Designing a nanobody against a Vagococcus PqqD family protein

The target was a PqqD family protein from Vagococcus, or possibly one domain of it: MTTDDAQFLERVYKLSDNLHYDVAANQVTVYKSQNHWLQKLFRKLHVNIPEETKVMLDEYGSFVFQQIDGKKTVKEIGALLAQEQEEAAVHLYERLIIYLHHLETEENWLILVANPARQEHRSH

The starting binder was this nanobody: QVQLVESGGGLVQPGRSLRLSCAASGYIQFFSPMAWYRQAPGKQRELVASISDGGSTNYADSVKGRFTISRDNGKNTVYLQMNSLKPEDTAVYYCNVGKGEYWGQGTQVTVSS

Predicted starting complex, target first:
Amino acid sequence: MTTDDAQFLERVYKLSDNLHYDVAANQVTVYKSQNHWLQKLFRKLHVNIPEETKVMLDEYGSFVFQQIDGKKTVKEIGALLAQEQEEAAVHLYERLIIYLHHLETEENWLILVANPARQEHRSH
Amino acid sequence: QVQLVESGGGLVQPGRSLRLSCAASGYIQFFSPMAWYRQAPGKQRELVASISDGGSTNYADSVKGRFTISRDNGKNTVYLQMNSLKPEDTAVYYCNVGKGEYWGQGTQVTVSS
């Protein structure tokens, strides 16, 4: 575990305000909008494409997603996941970081609420 | 709308290697067992290799030491490296995720002189 990983564990995220999702049987489905310019092009060609696509999360990804509340740190979410996971290994947190990083940077489903590394200066 | 797309199959001579990939779309995995199965004509689908969420692997006896399963969770991809291929490895290979819930359409592997 690197120093950057340790700092990531102290982050607090919340879900994006405009995120559309459902939870059914503890499985999260996220609905994402399609690319608007592709939709416009395909309409000119009389091709129908859906306006939203479904992205399904797996069992543990759904659990983690539901813990994202603007209050828990990444480390705290990992501790809860370790209680549900058949293996409580060191690599659990590495996978959690990869997963949340993907949701933040590739999907834009997360908003960073607190980052202790950027807020070390608490002088007021 | 979960789609699994296998690739990397083909016709090869005995003793050669192939690498299969399976890419998932519409599905984001944190932890999920991933597996490769195969089905030869007239036979039941059989497990070839599986990889757990913790990285533990299991292999059918017929492929141990020749095949290696791996995964790249950052890209929702599972791989099967197949070395020292034999004619009896000829089959349609299917990837599987979600503990058997989601399957690909399969990729043909043919090992023939």
């Amino acid at each position: 575990m690197t120093t950057d990983d340790a700092q990531f564990l102290e982050r607090v995220y919340k879900l994006s305000d405009n995120l559309h999702y459902d939870v059914a049987a503890n499985q999260v489905t996220v609905y994402k909008s399609q690319n608007h310019w592709l939709q416009k092009l395909f309409r000119k060609l009389h091709v129908n494409i859906p306006e939203e696509t479904k992205v399904m999360l797996d069992e543990y990804g759904s659990f983690v997603f539901q813990q994202i509340d603007g209050k828990k740190t990444v480390k705290e979410i990992g501790a809860l996941l370790a209680q549900e996971q058949e293996e409580a290994a060191v690599h659990l947190y590495e996978r959690l970081i990869i997963y949340l990083h993907h949701l933040e940077t590739e999907e834009n489903w997360l908003i960073l609420v607190a980052n202790p590394a950027r807020q070390e200066h608490r002088s007021h | 709308q979960v789609q699994l797309v296998e690739s990397g199959g083909g016709l090869v001579q005995p003793g050669r290697s192939l690498r299969l990939s399976c890419a998932a779309s519409g599905y984001i995995q944190f932890f999920s067992p991933m597996a490769w199965y195969r089905q030869a004509p007239g036979k039941q689908r059989e497990l070839v290799a599986s990889i757990s969420d913790g990285g533990s692997t299991n292999y059918a006896d017929s492929v141990k030491g020749r095949f290696t399963i791996s995964r790249d969770n950052g890209k929702n991809t599972v791989y099967l490296q197949m070395n020292s291929l034999k004619p009896e490895d000829t089959a349609v290979y299917y990837c599987n995720v979600g503990k058997g819930e989601y399957w690909g359409q399969g990729t043909q592997v043919t090992v023939s002189s």

Numbering runs sequentially along each chain, without an antibody scheme. Every structure and binding verdict here came from prediction, and none from measurement.

The site combined a target strand around Met56, a loop carrying Asp58, and a largely hydrophobic helical surface including Tyr60, Leu81, Leu92 and Tyr99. The nanobody met it mainly through CDR1: Gly26 and Ile28 paired backbones with the target, while Phe30 and Phe31 lay against the helices. Each candidate was built on the best design so far, the incumbent, and compared with it.

1. The first candidate changed binder Phe30 to Arg and Phe31 to Trp. Both rings had touched target Tyr60, Leu92 and Arg95, and Phe30 also reached Leu96 and Tyr99. Here was the deal: it was predicted to bind worse. No reliable pose emerged. Arginine probably fitted poorly among greasy side chains near another positive charge, though the tryptophan's share was unknown.

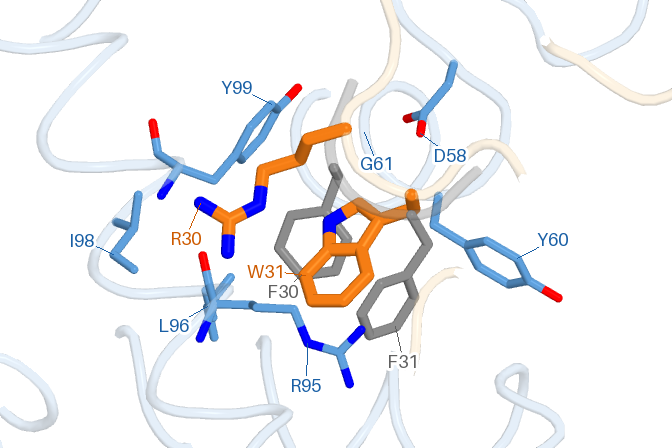
Phe30 to Arg and Phe31 to Trp on the earlier pose near target Tyr60, Arg95 and Tyr99, with old side chains gray, new ones orange and target residues blue. These views use one predicted model apiece and draw its polar contacts as dashes; only those that persist from model to model count as bonds in the text.

2. Next, the same two helix-facing binder rings changed, Phe30 to Asp and Phe31 to Leu. The predicted interaction lost strength against the incumbent, and the pose was uncertain. Burying aspartate means stripping water from a charge, and leucine likely covered less surface than a ring.

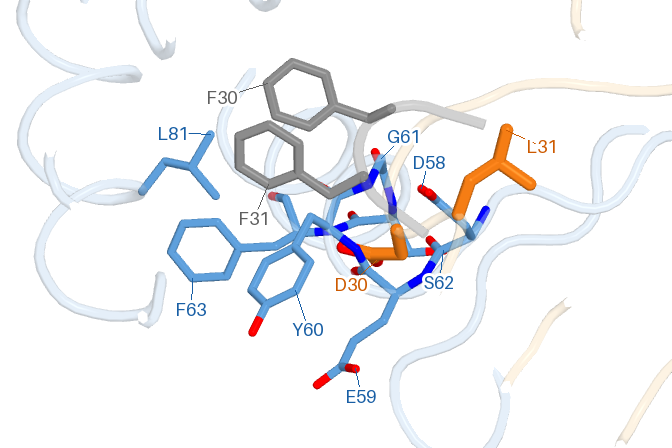
Phe30 to Asp and Phe31 to Leu on the earlier pose, near target Asp58, Tyr60 and Leu81.

3. Binder Phe31 to Asp came with Asp53 to Gly. The ring had rested on target Leu92 and Arg95, while Asp53, in CDR2, only grazed Arg95. The complex was predicted to form less readily, with no dependable placement. Any attraction to Arg95 apparently could not repay the lost packing.

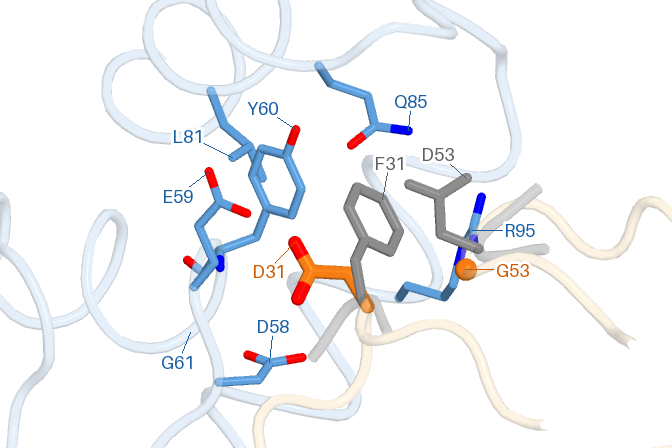
Phe31 to Asp and Asp53 to Gly on the earlier pose, near target Asp58, Tyr60 and Arg95.

4. This candidate carried binder Tyr27 to His and Gly54 to Ser. Tyr27 had lain along target Met56, Leu57 and Asp58, and Gly54 had no lasting partner. At a glance, the pair seemed to hurt predicted binding. The pose was unresolved, but the more polar histidine may have covered Met56 poorly.

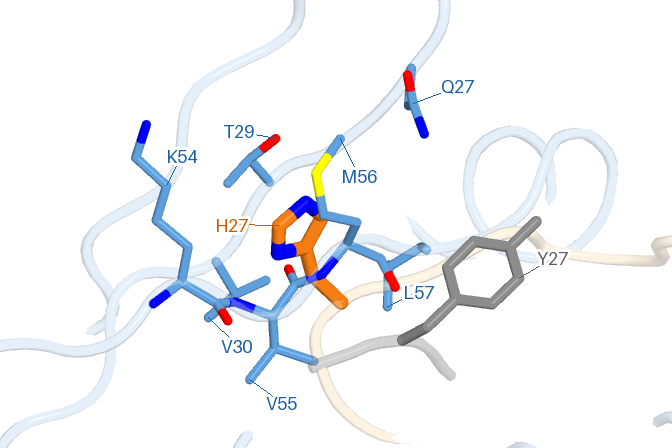
Tyr27 to His on the earlier pose, near target Val55, Met56 and Leu57.

5. Binder Gly26 to Ser joined Tyr27 to Gly. Both had engaged target Met56, the glycine by a backbone hydrogen bond and the tyrosine by packing. With these mutations, predicted binding weakened, and no trustworthy pose remained. Removing the ring probably uncovered the strand and loosened the loop.

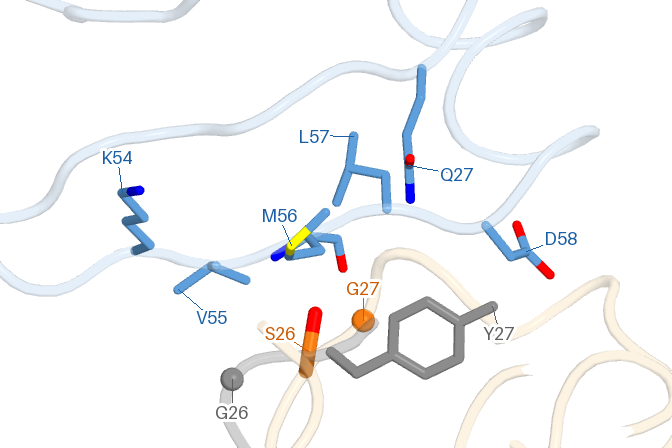
Gly26 to Ser and Tyr27 to Gly on the earlier pose, near target Met56, Leu57 and Asp58.

6. Then came binder Phe31 to Glu and Ser56 to His. Phe31 had leaned on target Tyr60 and Leu92, whereas Ser56 made no regular contact. This variant was predicted to bind worse and found no convincing pose. A carboxylate plausibly disliked both the hydrophobic surface and nearby target Asp58.

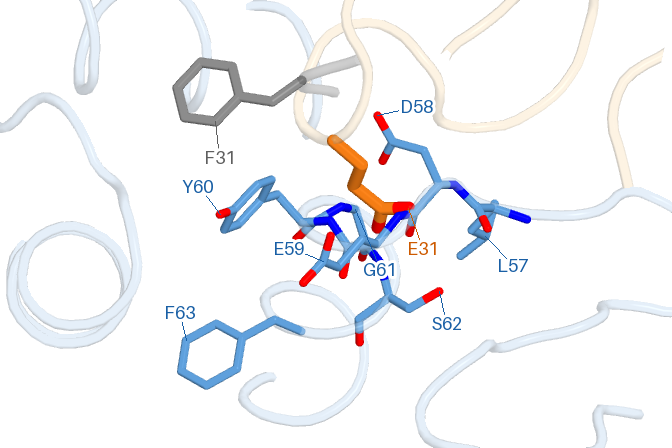
Phe31 to Glu on the earlier pose, near target Asp58, Glu59 and Tyr60.

7. Binder Ile28 to Tyr was paired with Phe31 to Asp, at the ring beside target Tyr60. Ile28 had nestled among target residues including Val55, Leu57 and Trp109. The modelled interaction lost strength, and its geometry was doubtful. Tyrosine may have crowded that pocket, although Asp31 had already appeared in a weaker candidate.

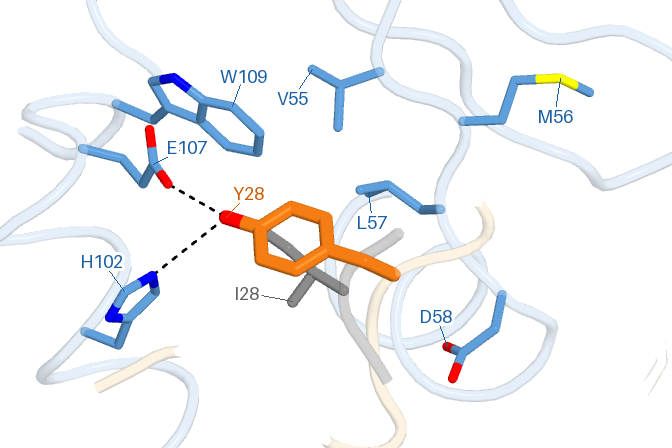
Ile28 to Tyr, near target Val55, Leu57 and Trp109.

8. Here binder Phe31 to His accompanied Ser56 to Trp. Only Phe31 had steady contacts, including target Tyr60, Leu92 and Arg95. The complex was expected to form less readily, and its arrangement was unclear. Histidine kept a ring, but perhaps one too small and polar for this surface.

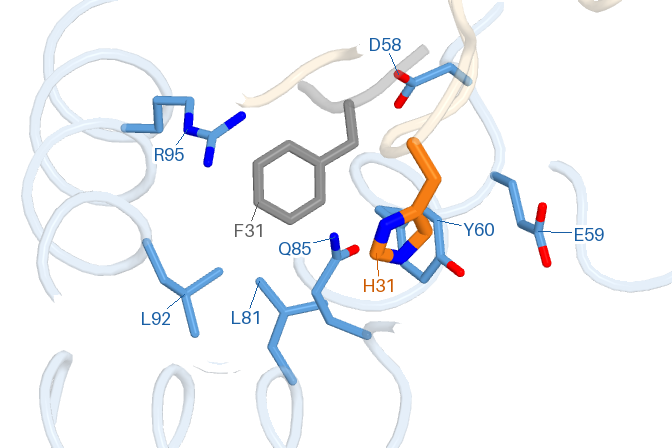
Phe31 to His on the earlier pose, near target Tyr60, Leu92 and Arg95.

9. The binder took Ser32 to Met and, in CDR3, Lys99 to Ile. The serine had touched target Asp58, and the lysine had formed a salt bridge with target Glu59. The pair seemed to hurt predicted binding, leaving no credible pose. Two greasy side chains were probably poor partners for this acidic stretch.

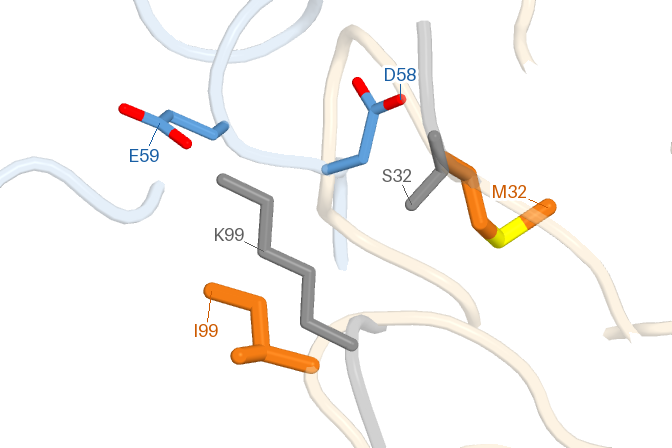
Ser32 to Met and Lys99 to Ile on the earlier pose, near target Asp58 and Glu59.

10. Binder Gln29 to Leu came with Gly54 to Ser. Gln29 had only brushed target Asp58 and Tyr99, and Gly54 had no steady partner. Predicted binding improved greatly, and this became the incumbent. Leu29 still just grazed Asp58, while Ser54 met target Val90. Binder Phe30 traded target Tyr60 and Val64 for Ile98 and His102, Ile28 left His102, and Phe31 gained target Gly61. CDR1 had apparently reseated, though neither mutation could be credited alone.

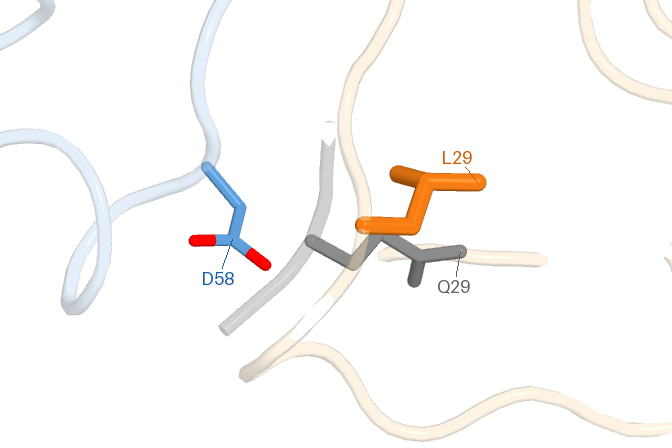
Gln29 to Leu, beside target Asp58.

11. The next mutations were binder Ser32 to Arg and Asp53 to Leu. In the incumbent, Ser32 hydrogen-bonded to target Asp58, and Asp53 formed a salt bridge with target Arg95. This variant was predicted to bind far worse. Arg32 merely rested against Asp58, Leu53 made a backbone bond to target Glu87, and binder Arg71 came close to the like-charged Arg95. Losing the original polar pairings likely explained the drop.

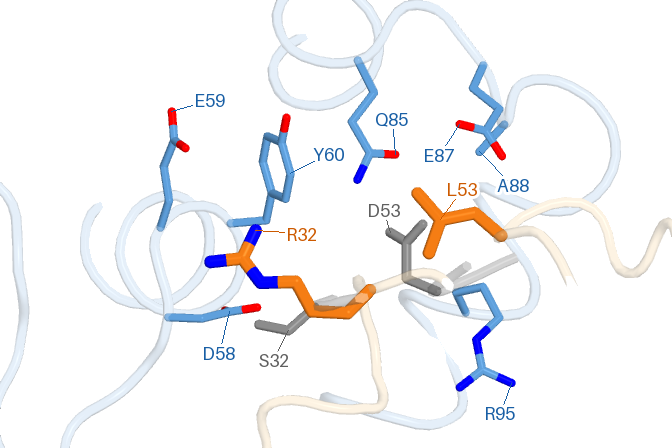
Ser32 to Arg and Asp53 to Leu, near target Asp58, Glu87 and Arg95.

12. Binder Leu29 to Met joined Glu101 to Gln. Leu29 had skimmed target Asp58, and Glu101 had no consistent contact. The predicted interaction gained strength, so both mutations were carried forward. Neither new residue added a contact, and binder Val2 and Tyr27 each lost some strand packing, so the contacts did not explain the gain.

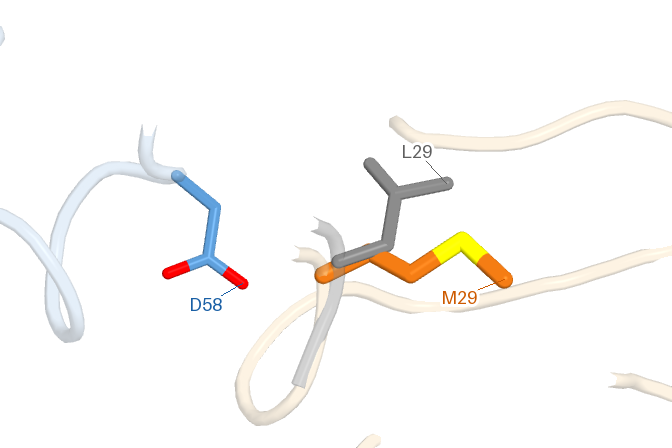
Leu29 to Met, beside target Asp58.

13. This candidate combined binder Ile28 to Phe with Phe31 to Lys. Ile28 had filled the pocket by target Val55 and Trp109, and Phe31 by then touched target Tyr60, Gly61, Leu81, Arg95 and Tyr99. The complex was predicted to form much less readily, with no settled pose. Crowding the pocket, putting a positive charge by Arg95, or both could have been responsible.

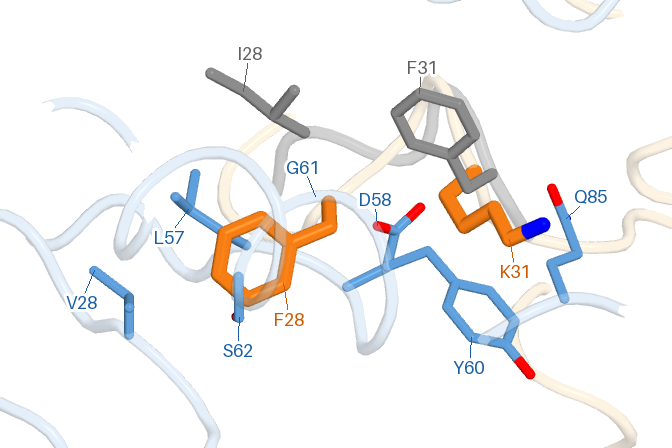
Ile28 to Phe and Phe31 to Lys on the earlier pose, near target Leu57, Asp58 and Tyr60.

14. Binder Phe30 to Val came with Phe31 to Tyr. Phe30 had covered target Ile98, Tyr99 and His102, and Phe31 the neighbouring patch around Leu81. The pair seemed to hurt predicted binding badly, and the pose was unreliable. Valine probably lacked reach, and tyrosine may have buried an unpartnered hydroxyl.

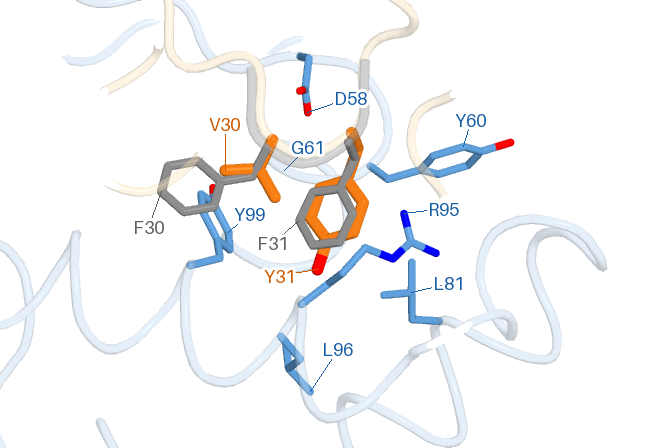
Phe30 to Val and Phe31 to Tyr, near target Tyr60, Leu81 and Tyr99.

15. Binder Tyr27 to Leu was tried with Phe31 to Trp. Tyr27 had touched target Met56 and Asp58, and Phe31 the patch between Tyr60 and Tyr99. Predicted binding improved, giving a new incumbent. Leu27 kept Met56, and binder Val2 regained it. Trp31 retained the old ring's contacts and added target Asp58, Leu92 and Leu96. The larger ring probably filled the patch better, though Leu27 may have contributed. This also cast suspicion on Arg30 in the first candidate.

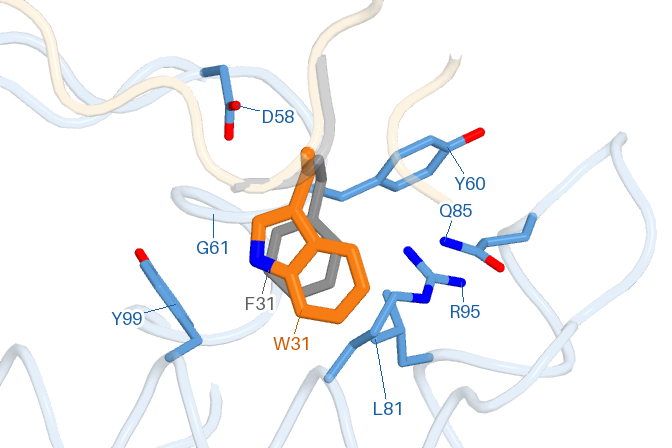
Phe31 to Trp, near target Tyr60, Leu81, Arg95 and Tyr99.

16. Next were binder Ile28 to Val and Phe30 to Leu. Ile28 had contacted target Val55, Leu57, Glu107 and Trp109, while Phe30 lay on the helix at Tyr99. The variant was predicted to bind far worse and could not be placed with confidence. Both replacements were hydrophobic but smaller, suggesting that a close fit mattered too.

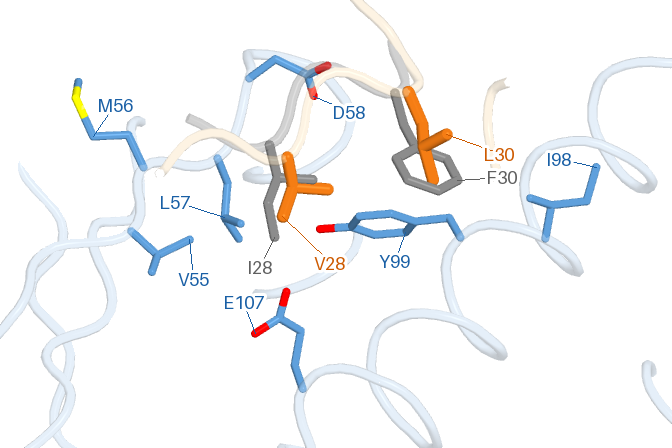
Ile28 to Val and Phe30 to Leu, near target Val55, Leu57 and Tyr99.

17. Binder Ile28 to Leu accompanied Ser32 to Tyr. Ile28 had paired backbones with target Met56 and Asp58, and Ser32 had held Asp58 through both backbone and side chain. The modelled interaction lost a great deal of strength. Leu28 gave up target Glu107 and the backbone bond to Asp58, Tyr32 lost the side-chain bond, and binder Trp31 slipped off target Leu92. Altered branching, added bulk or both likely disturbed the loop's seating.

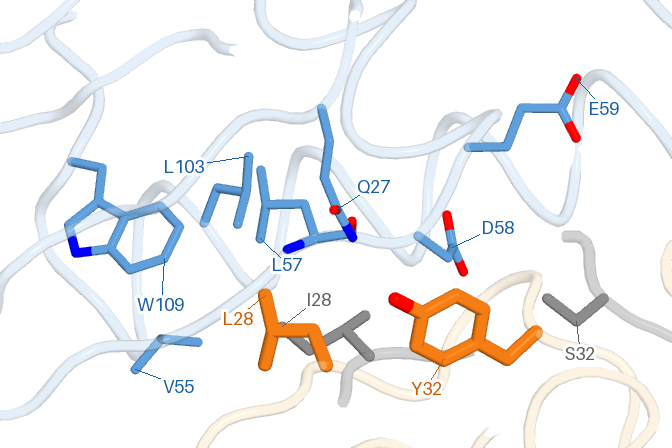
Ile28 to Leu and Ser32 to Tyr, near target Leu57, Asp58 and Trp109.

18. In the binder's CDR2, Asp53 to Asn joined Ser54 to Gly. Asp53 had bridged to target Arg95 while sitting near the like-charged Glu87, and Ser54 had lightly touched target Val90 and Arg95. The complex was predicted to form less readily. Asn53 hydrogen-bonded to Arg95, and binder Gly54 and Ser52 bonded to Glu87. These neutral bonds apparently did not make up for the salt bridge, the serine or both.

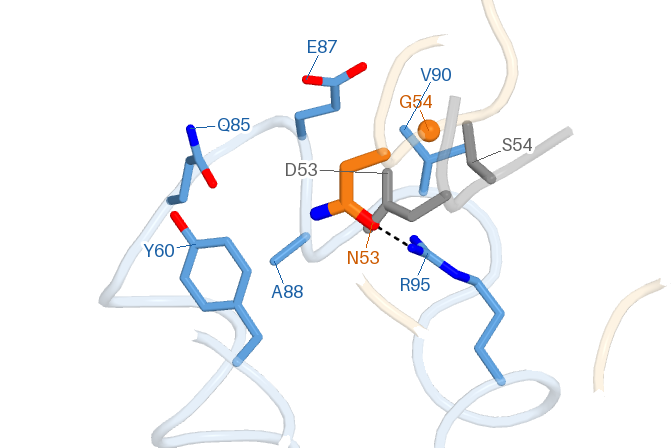
Asp53 to Asn and Ser54 to Gly, near target Glu87, Val90 and Arg95.

19. Binder Ser54 to Glu came with Tyr102 to Ser. Both had made only glancing contacts, Ser54 with target Val90 and Arg95, and Tyr102 with target Gln27 and Met56. The pair seemed to hurt predicted binding severely. Glu54 formed no salt bridge, Ser102 lost touch with the target, and binder Trp31 lost target Gly61 and Leu92. The mutations may have shifted CDR1 indirectly, but the contacts left the cause unclear.

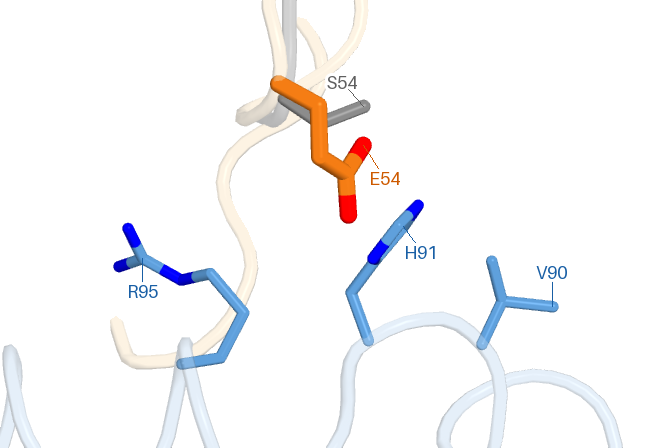
Ser54 to Glu, with the old binder laid onto the new pose, near target Val90, His91 and Arg95.

The best design overall was candidate 15, which had a confidently modelled interface and was predicted to bind far better than the start. It carried Tyr27 to Leu, Gln29 to Met, Phe31 to Trp, Gly54 to Ser and Glu101 to Gln: QVQLVESGGGLVQPGRSLRLSCAASGLIMFWSPMAWYRQAPGKQRELVASISDSGSTNYADSVKGRFTISRDNGKNTVYLQMNSLKPEDTAVYYCNVGKGQYWGQGTQVTVSS

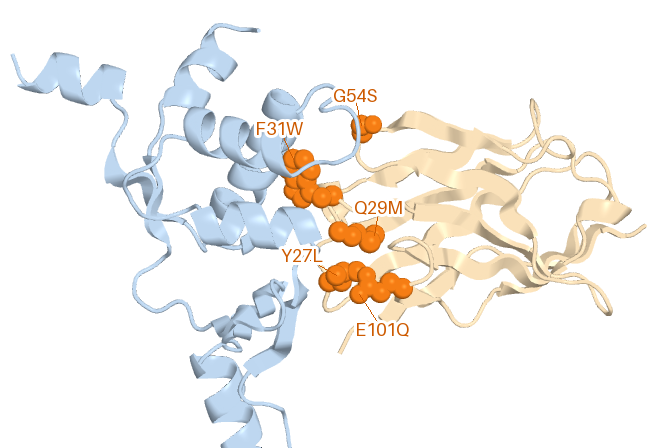
The whole final complex, with the target pale blue, the binder pale orange and side chains that differ from the start as orange spheres.

So what did this target want? With mutations always tested in pairs, each preference remained an inference. The predictions favored a CDR1 that paired its backbone with target Met56 and Asp58, through binder Gly26 and Ile28, and presented well-fitted hydrophobic side chains. That meant leucine at binder position 27 over Met56, isoleucine at 28 beside Val55, Leu57 and Trp109, phenylalanine at 30 against Ile98, Tyr99 and His102, and tryptophan at 31 among Tyr60, Leu81, Leu92 and Leu96. Around that core, they favored a small hydrogen-bonding serine at binder position 32 for target Asp58, and aspartate at 53 for target Arg95. They disfavored charged or smaller residues at binder positions 30 and 31, every replacement tried at 28, bulk at 32, and loss of the charge at 53.